Substitutions in a Helical Minibinder for a Bacillota Histidine Kinase

Target, a Bacillota histidine kinase or one domain of it: MPGGKKVGELMVSLAEYPFVYDTDSLKDAVRVLKEYLNEGKSHRSLLVFSKTKKVAGEKELVGILTVRDILNTIKKNRKCPGEADIFMSWALFYHKDVLEECLVTTVGRAVRPLVKAFVQADDSVTKAVELMMNNNVNLLPVFENKKAVGVIRALDILDYIGELVES

Starting binder, 82 residues: HESPEAEFERRVAALMAQMRALKEQIQQVRQQMEEDEEIPDEEERRRRRAEHEEQLLSLIVAVLRVNIQLDQLFLDRLVENQ

Here is the predicted structure of the unmutated complex.
Amino acid sequence: MPGGKKVGELMVSLAEYPFVYDTDSLKDAVRVLKEYLNEGKSHRSLLVFSKTKKVAGEKELVGILTVRDILNTIKKNRKCPGEADIFMSWALFYHKDVLEECLVTTVGRAVRPLVKAFVQADDSVTKAVELMMNNNVNLLPVFENKKAVGVIRALDILDYIGELVES
Amino acid sequence: HESPEAEFERRVAALMAQMRALKEQIQQVRQQMEEDEEIPDEEERRRRRAEHEEQLLSLIVAVLRVNIQLDQLFLDRLVENQ
Repeated sequence: MPGGKKVGELMVSLAEYPFVYDTDSLKDAVRVLKEYLNEGKSHRSLLVFSKTKKVAGEKELVGILTVRDILNTIKKNRKCPGEADIFMSWALFYHKDVLEECLVTTVGRAVRPLVKAFVQADDSVTKAVELMMNNNVNLLPVFENKKAVGVIRALDILDYIGELVES
Repeated sequence: HESPEAEFERRVAALMAQMRALKEQIQQVRQQMEEDEEIPDEEERRRRRAEHEEQLLSLIVAVLRVNIQLDQLFLDRLVENQ
């Protein structure tokens, strides 16, 4: 295990990471993700900043929006009579009108609270991996005290581990 | 023969089943690691601990890979509808 490696050594800076505001729609968020995917970027999530609130003169990081957060919001916003199991199935992706209606809600309503999972830059990569596994997330926000400074991604950790094995 | 919808659901279900199996194996390895601490012989205890730590890392890496595959599968479907 890369137990001596620190999160800050593998994290991606916030300045380099795609983002949306909490007031944007989920449709806007999906469009941003699509644009990054078309550019060959490997981002599957977006930083979410408050449109109005600031911390220490910088926009407040509200959370991180993942594809699963979007899916969970769709599931919460839809009630289909007698279809609880079908609505929880992935057939929803083939009902465009329903999907598009669910995408008009705001990012702020879909994003998970940061308090569920985050790390400090001087935390071990091992701690980050455990949090990712326990929370079923592929990235975590990284802080220096109370200031968000980056994200650590499972993909970057896996690349690092792969380099160690192949060294 | 299989519709695109059925293929997608099958792939998601397979990955979710794989995830459940991996997490169950992780739980089993962690329990073995607790039992390792009760081994009286120090050299055997260190050897068992090292073996289980390597197993645990391999399983955790597999969990992360499955999670990434799930997210990619969901993302592809989500952006395809836009």

The binder lays two helices across a largely helical site. On the target, hydrophobic patches around V67, W90, M133 and L158 surround the polar residues R44, R68, N136 and N138. Below, target residues are labeled as such, and all others belong to the binder. Every structure and binding effect here is a computed estimate, not a measurement.

1. N67M replaces a second-helix asparagine that hydrogen-bonds to target R68 and N138. The candidate ranks worse than the starting design. Methionine packs against target M132, M133, N138 and A154, and the binder shifts position. The added packing probably cannot repay the lost hydrogen bonds.

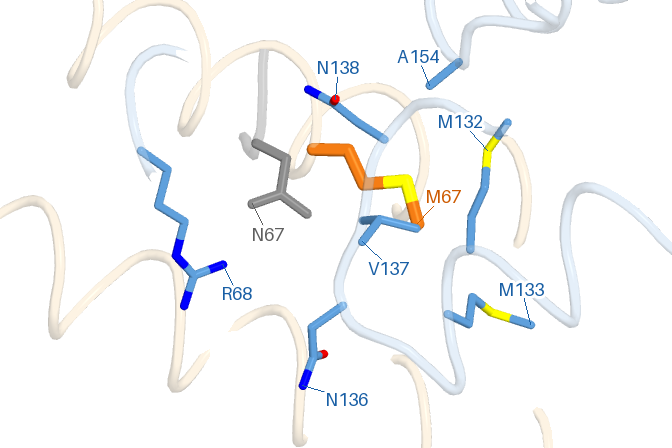
N67M near target R68, M133 and N138, with the old side chain gray, the new one orange and target residues blue. Each close-up shows one of several predicted models, with close polar atoms joined by dashes; only those that persist from model to model count as bonds in the text.

2. K23R changes a first-helix lysine that hydrogen-bonds to target N136 and the backbone of target M133. Predicted binding is essentially unchanged, and the starting design stays. Arginine makes the same bonds, so either long, positive donor seems to serve.

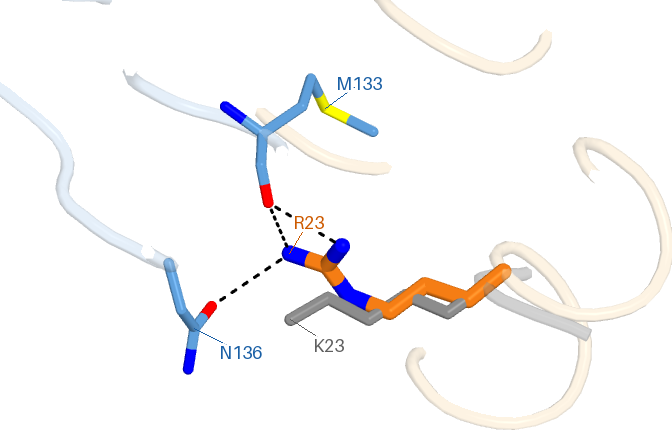
K23R beside target M133 and N136.

3. P4A/Q72M/V79A alters a proline grazing target Y94, a glutamine hydrogen-bonded to target R44, and a valine resting on target K34. The combination is predicted to diminish binding sharply. A4 has no steady contact, A79 still reaches target K34, and M72 packs on target R44 without the hydrogen bond. That missing bond may matter, but the effects cannot be separated.

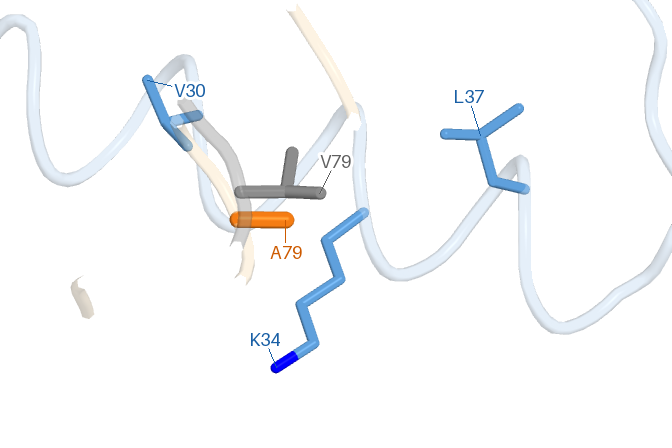
V79A with target V30, K34 and L37.

4. In V61A/I68L/Q82N, the original residues touch target L158, target A154 and L155, and target V30, respectively. This candidate is predicted to boost binding and becomes the best design so far. A61 meets target I161, L68 adds target N138 to its predecessor's contacts, and N82 has no steady partner here. A smaller residue at 61 and a differently branched one at 68 may seat the helix better, though no substitution can be credited individually.

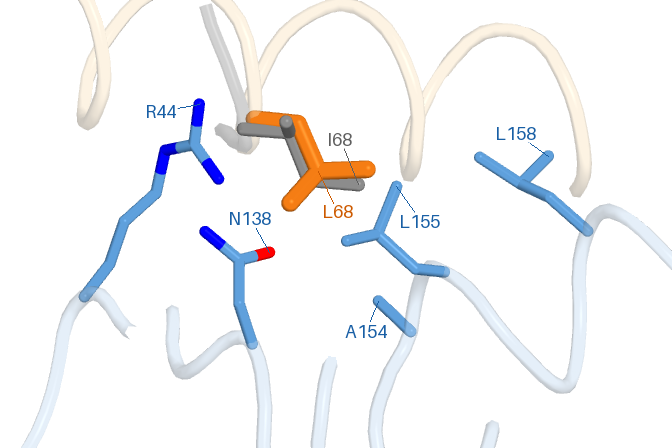
I68L among target N138, A154 and L155.

5. V63I/L64M/F74P changes residues that pack on target M133, target I157 and L158, and target R68, L71 and W90, respectively. It ranks worse than the best design so far. All three replacements still pack against the target, but L78 loses target I70. Proline is a likely culprit, since it lacks the backbone NH that a helix needs.

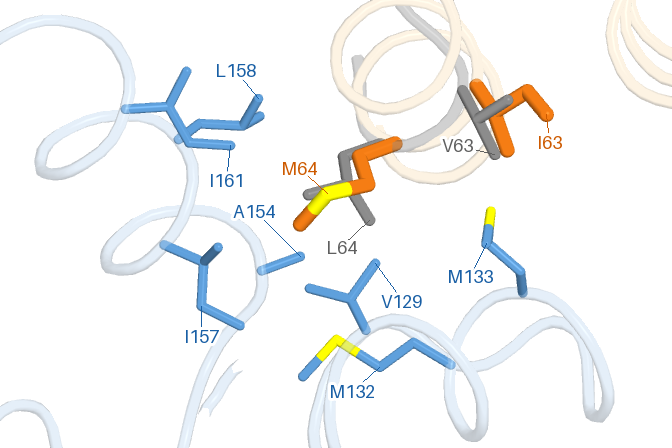
V63I and L64M near target M133, I157 and L158.

6. E9Q/L75Q/E80D replaces a leucine packed on target V67 and two glutamates that only brush the target, near A91 and K96. The set is expected to hurt badly. Q9 and D80 contribute little contact, while Q75 lies against target L37, R44 and V67. Placing a polar amide in this largely hydrophobic spot is a plausible cause.

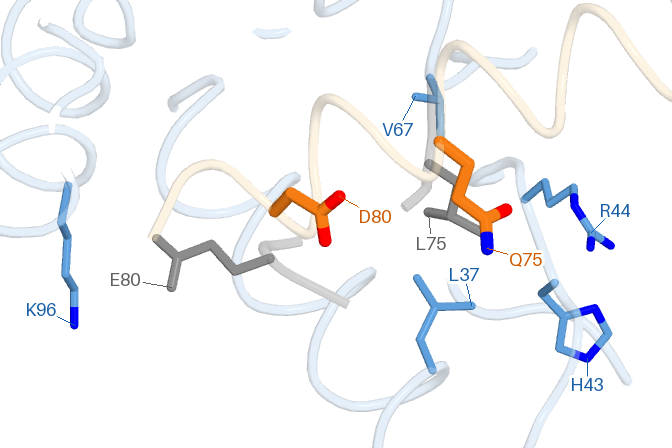
L75Q and E80D with target L37, R44, V67 and K96.

7. E54R reverses the charge of a second-helix residue with no steady target contact. The change is predicted to be advantageous and joins the substitutions from candidate 4 in the best design so far. R54 has no steady partner either. Elsewhere, E9 gains a hydrogen bond to the backbone of target A91 and L78 reaches target V67, while N67 loses a backbone bond to target R68. These contacts do not clearly explain the gain.

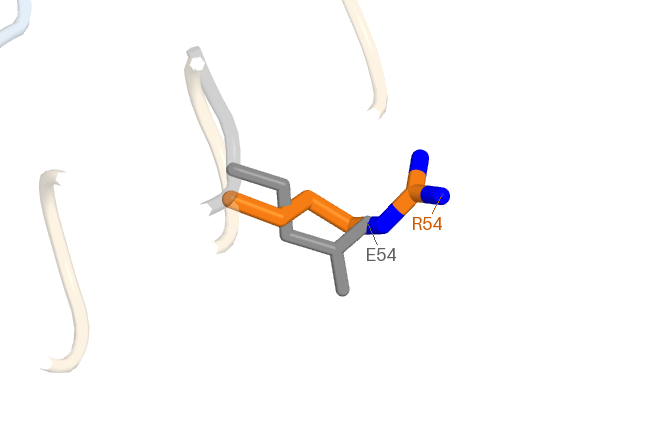
E54R, with no target residue close enough to be drawn.

8. E5A/L75F/V79I involves residues lying on target Y94, target L33, S42 and V67, and target K34, respectively. The candidate ranks about level and is not kept. A5 touches target A91 and Y94, F75 meets target L37, R44 and V67, and I79 stays on target K34. Each position still provides packing, which may be all it requires.

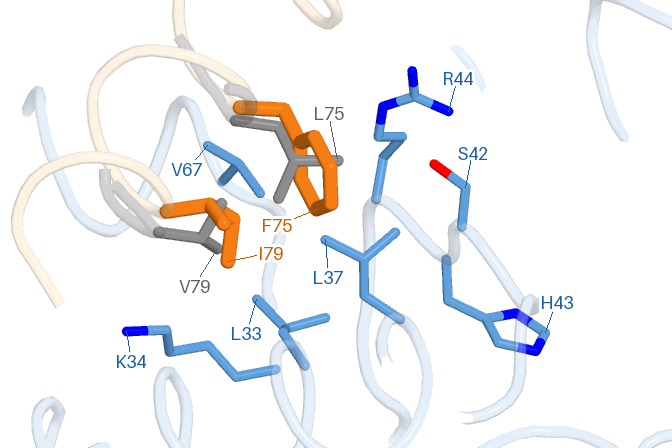
L75F and V79I near target K34, L37, R44 and V67.

9. L64R/L68E/L78N replaces three leucines: L64 on target M132, I157 and L158; L68 on target R44, N138, A154 and L155; and L78 on target V30, V67 and I70. The result is predicted to be severely damaging, and no reliable bound arrangement emerges. Charged and polar groups are costly to bury, so they probably undermine the helix's hydrophobic face.

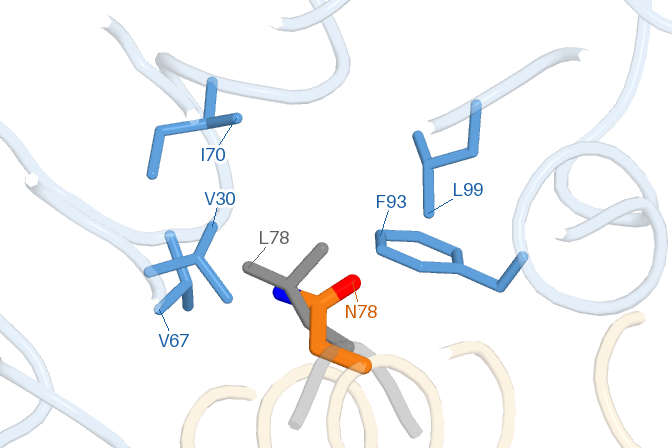
L78N, overlaid on the earlier design's pose, with target V30, V67 and I70.

10. M16A/R30Q/L56A removes a methionine packed on target W90, an arginine salt-bridged to target E130, and a leucine skimming target M1. The candidate ranks far worse. None of the replacements holds a steady contact. Losing the aromatic ring's packing partner, the charge pair, or both probably accounts for the decline.

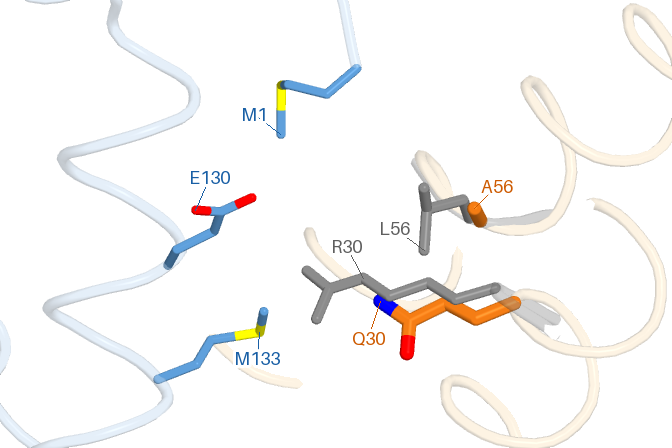
R30Q and L56A with target M1, E130 and M133.

11. L75F, now alone, enlarges the leucine touching target L33, S42 and V67. It is predicted to be tolerated, without a gain, and leucine stays. The ring keeps target S42 and V67 and trades target L33 for L37 and R44. This spot apparently accommodates either hydrophobic shape.

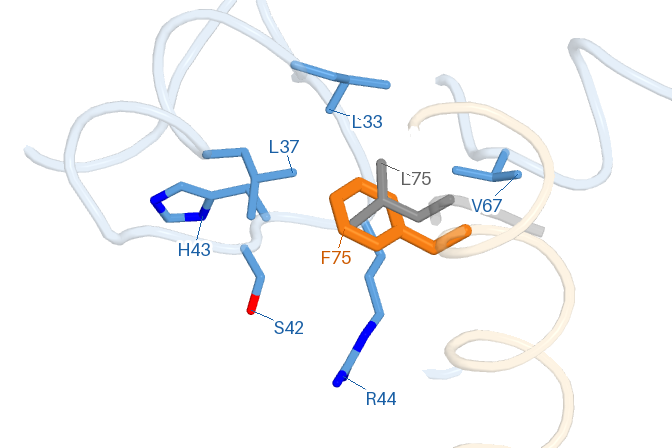
L75F among target L33, L37, S42, R44 and V67.

12. N67M returns on the best design so far, where the asparagine hydrogen-bonds to target R68 and N138 and packs on target N136. Here it is predicted to diminish binding greatly. Methionine packs on target M132, V137 and N138 but forms none of those bonds. Together with candidate 1, this suggests that the position needs polar pairing more than bulk.

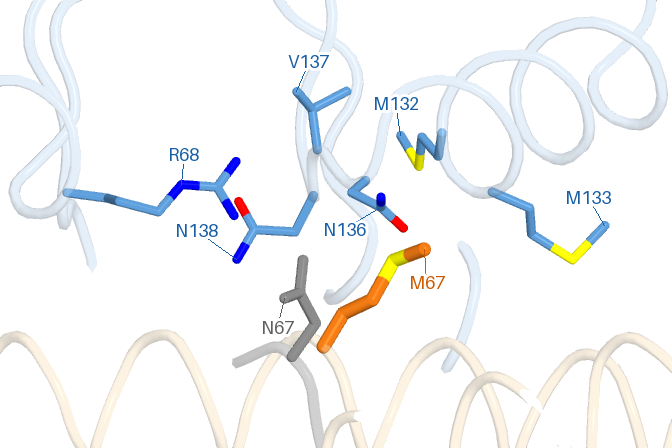
N67M with target R68, M132, V137 and N138.

13. E5A by itself shortens a glutamate lying against target Y94. The expected effect is neutral, and it is not adopted. Alanine touches target A91 as well as Y94, so the acidic group seems dispensable.

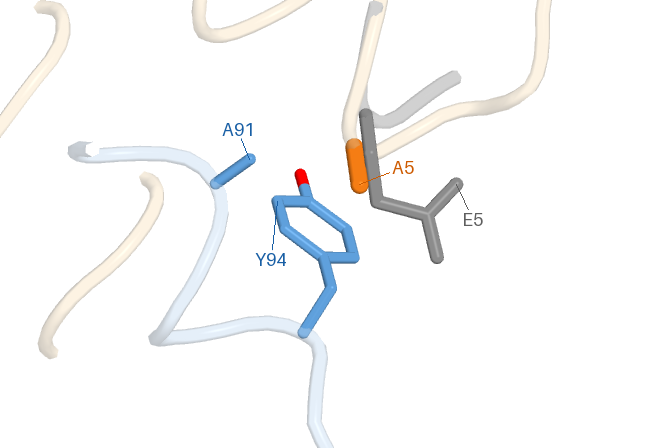
E5A beside target A91 and Y94.

14. F74W/R77A/N82Q alters a phenylalanine on target V67, R68 and W90, an arginine on target F93 and Y94, and the terminal asparagine, which here contacts target V30 and K34. The ranking barely moves, so the best design so far stands. W74 hydrogen-bonds to the backbone of target F87, A77 packs on target W90 and F93, and Q82 reaches target L103. These gains may offset losses along the first helix, including the contact of V12 with target W90.

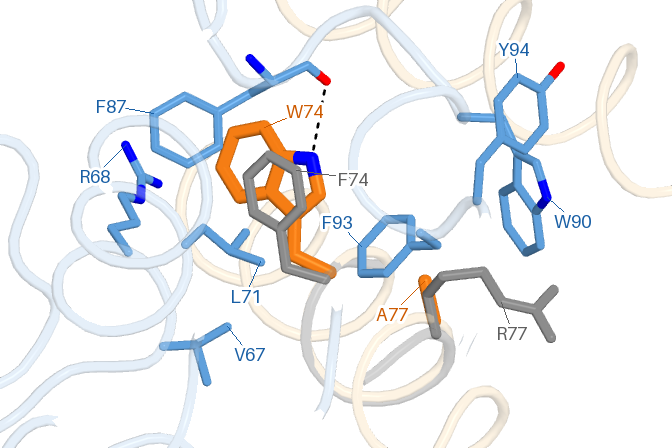
F74W and R77A near target R68, F87, W90 and F93.

15. E9I/L78W/N82L changes the glutamate bonded to the backbone of target A91, the leucine on target V30, V67 and I70, and the asparagine whose backbone bonds to target K34. It is expected to hurt binding. Both hydrogen bonds disappear as I9 meets target F87 and L82 rests on target V30. W78 finds only the leucine's old partners, while L68 and D71 lose packing on target R44, so the larger ring may be nudging the helix aside.

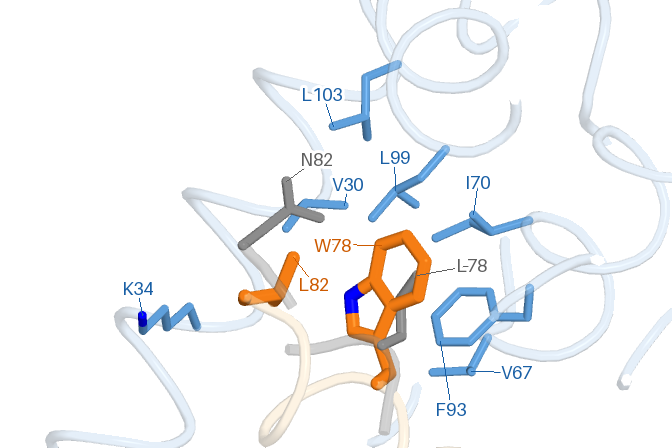
L78W and N82L with target V30, K34, V67 and I70.

16. L68F/Q72E/F74H replaces the leucine spanning target R44, N138, A154 and L155, the glutamine bonded to target R44, and the phenylalanine on target V67, R68 and W90. The candidate ranks worse. Although E72 forms a salt bridge with target R44, F68 retains only target L155 and H74 loses target W90. The poorer packing probably outweighs the new charge pair.

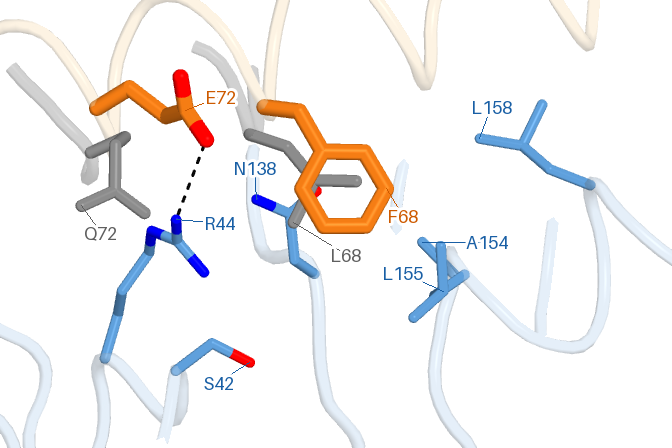
L68F and Q72E near target R44, N138 and L155.

17. P40K changes a residue in the loop between the helices, with no steady target contact. Binding is predicted to stay about the same, and proline is retained. Lysine also has no steady partner, as expected for a position away from the interface.

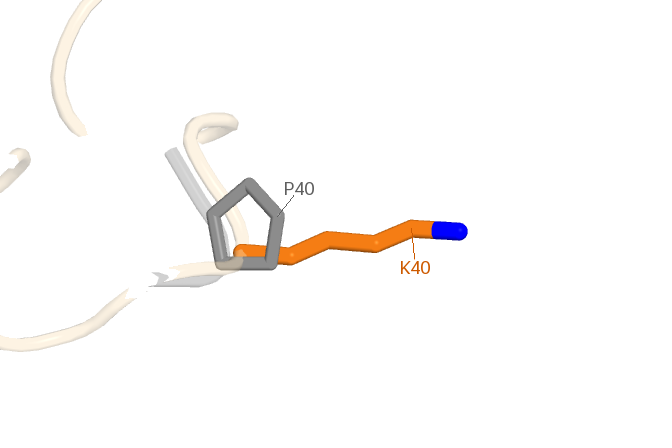
P40K, with no target residue near enough to be shown.

18. K23H/L68N/D71E alters the lysine bonded to target M133 and N136, the leucine against target A154 and L155, and an aspartate that salt-bridges to target R68 and hydrogen-bonds to target N138. The set is predicted to be highly damaging, leaving no dependable bound structure. Histidine has less reach, asparagine is polar, and glutamate moves the charge farther out. Any of these could disturb the fit.

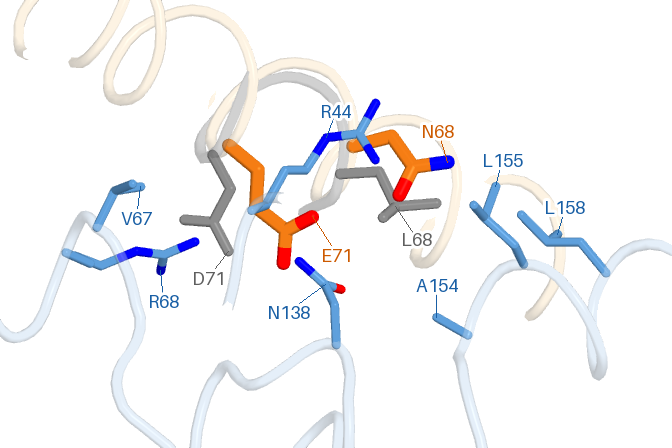
L68N and D71E, overlaid on the earlier design's pose, with target R44, R68, N138 and L155.

The best design overall is candidate 7, carrying E54R/V61A/I68L/Q82N. It ranks far better than the start and has a confidently predicted interface.

Its sequence: HESPEAEFERRVAALMAQMRALKEQIQQVRQQMEEDEEIPDEEERRRRRAEHERQLLSLIAAVLRVNLQLDQLFLDRLVENN

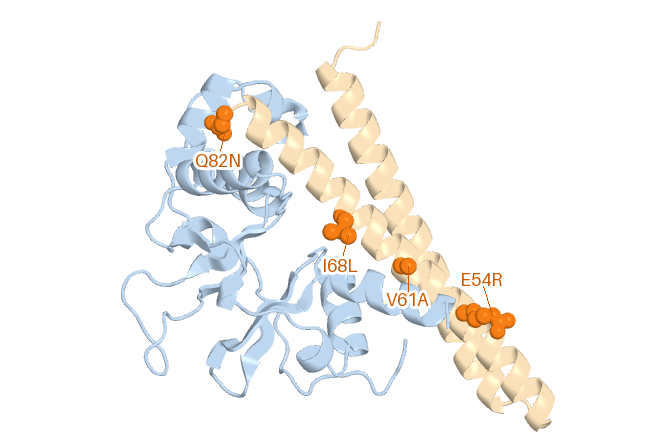
The final complex, with the target pale blue, the binder pale orange and side chains that differ from the start as orange spheres.

For this target, the predictions favor a hydrophobic helical face with a polar center. Leucines at 64 and 68 cover the patch around target A154 to L158, with a small alanine at 61 alongside. An aromatic residue at 74, leucine or phenylalanine at 75, and leucine at 78 surround target V67. At the center, N67 and D71 pair with target R68 and N138, and Q72 bonds to target R44. N67 has the clearest support, since replacing it alone twice lowers predicted binding.

On the first helix, the predictions favor lysine or arginine at 23 and keeping M16 on target W90 and R30 opposite target E130, though those two are tested only within one combination. Arginine at 54 is favored for unclear reasons, while positions 5 and 40 appear permissive. Avoid methionine at 67 and, on the weaker evidence of combined substitutions, polar residues at 64, 68, 75 or 78, bulky rings at 68 or 78, and proline at 74.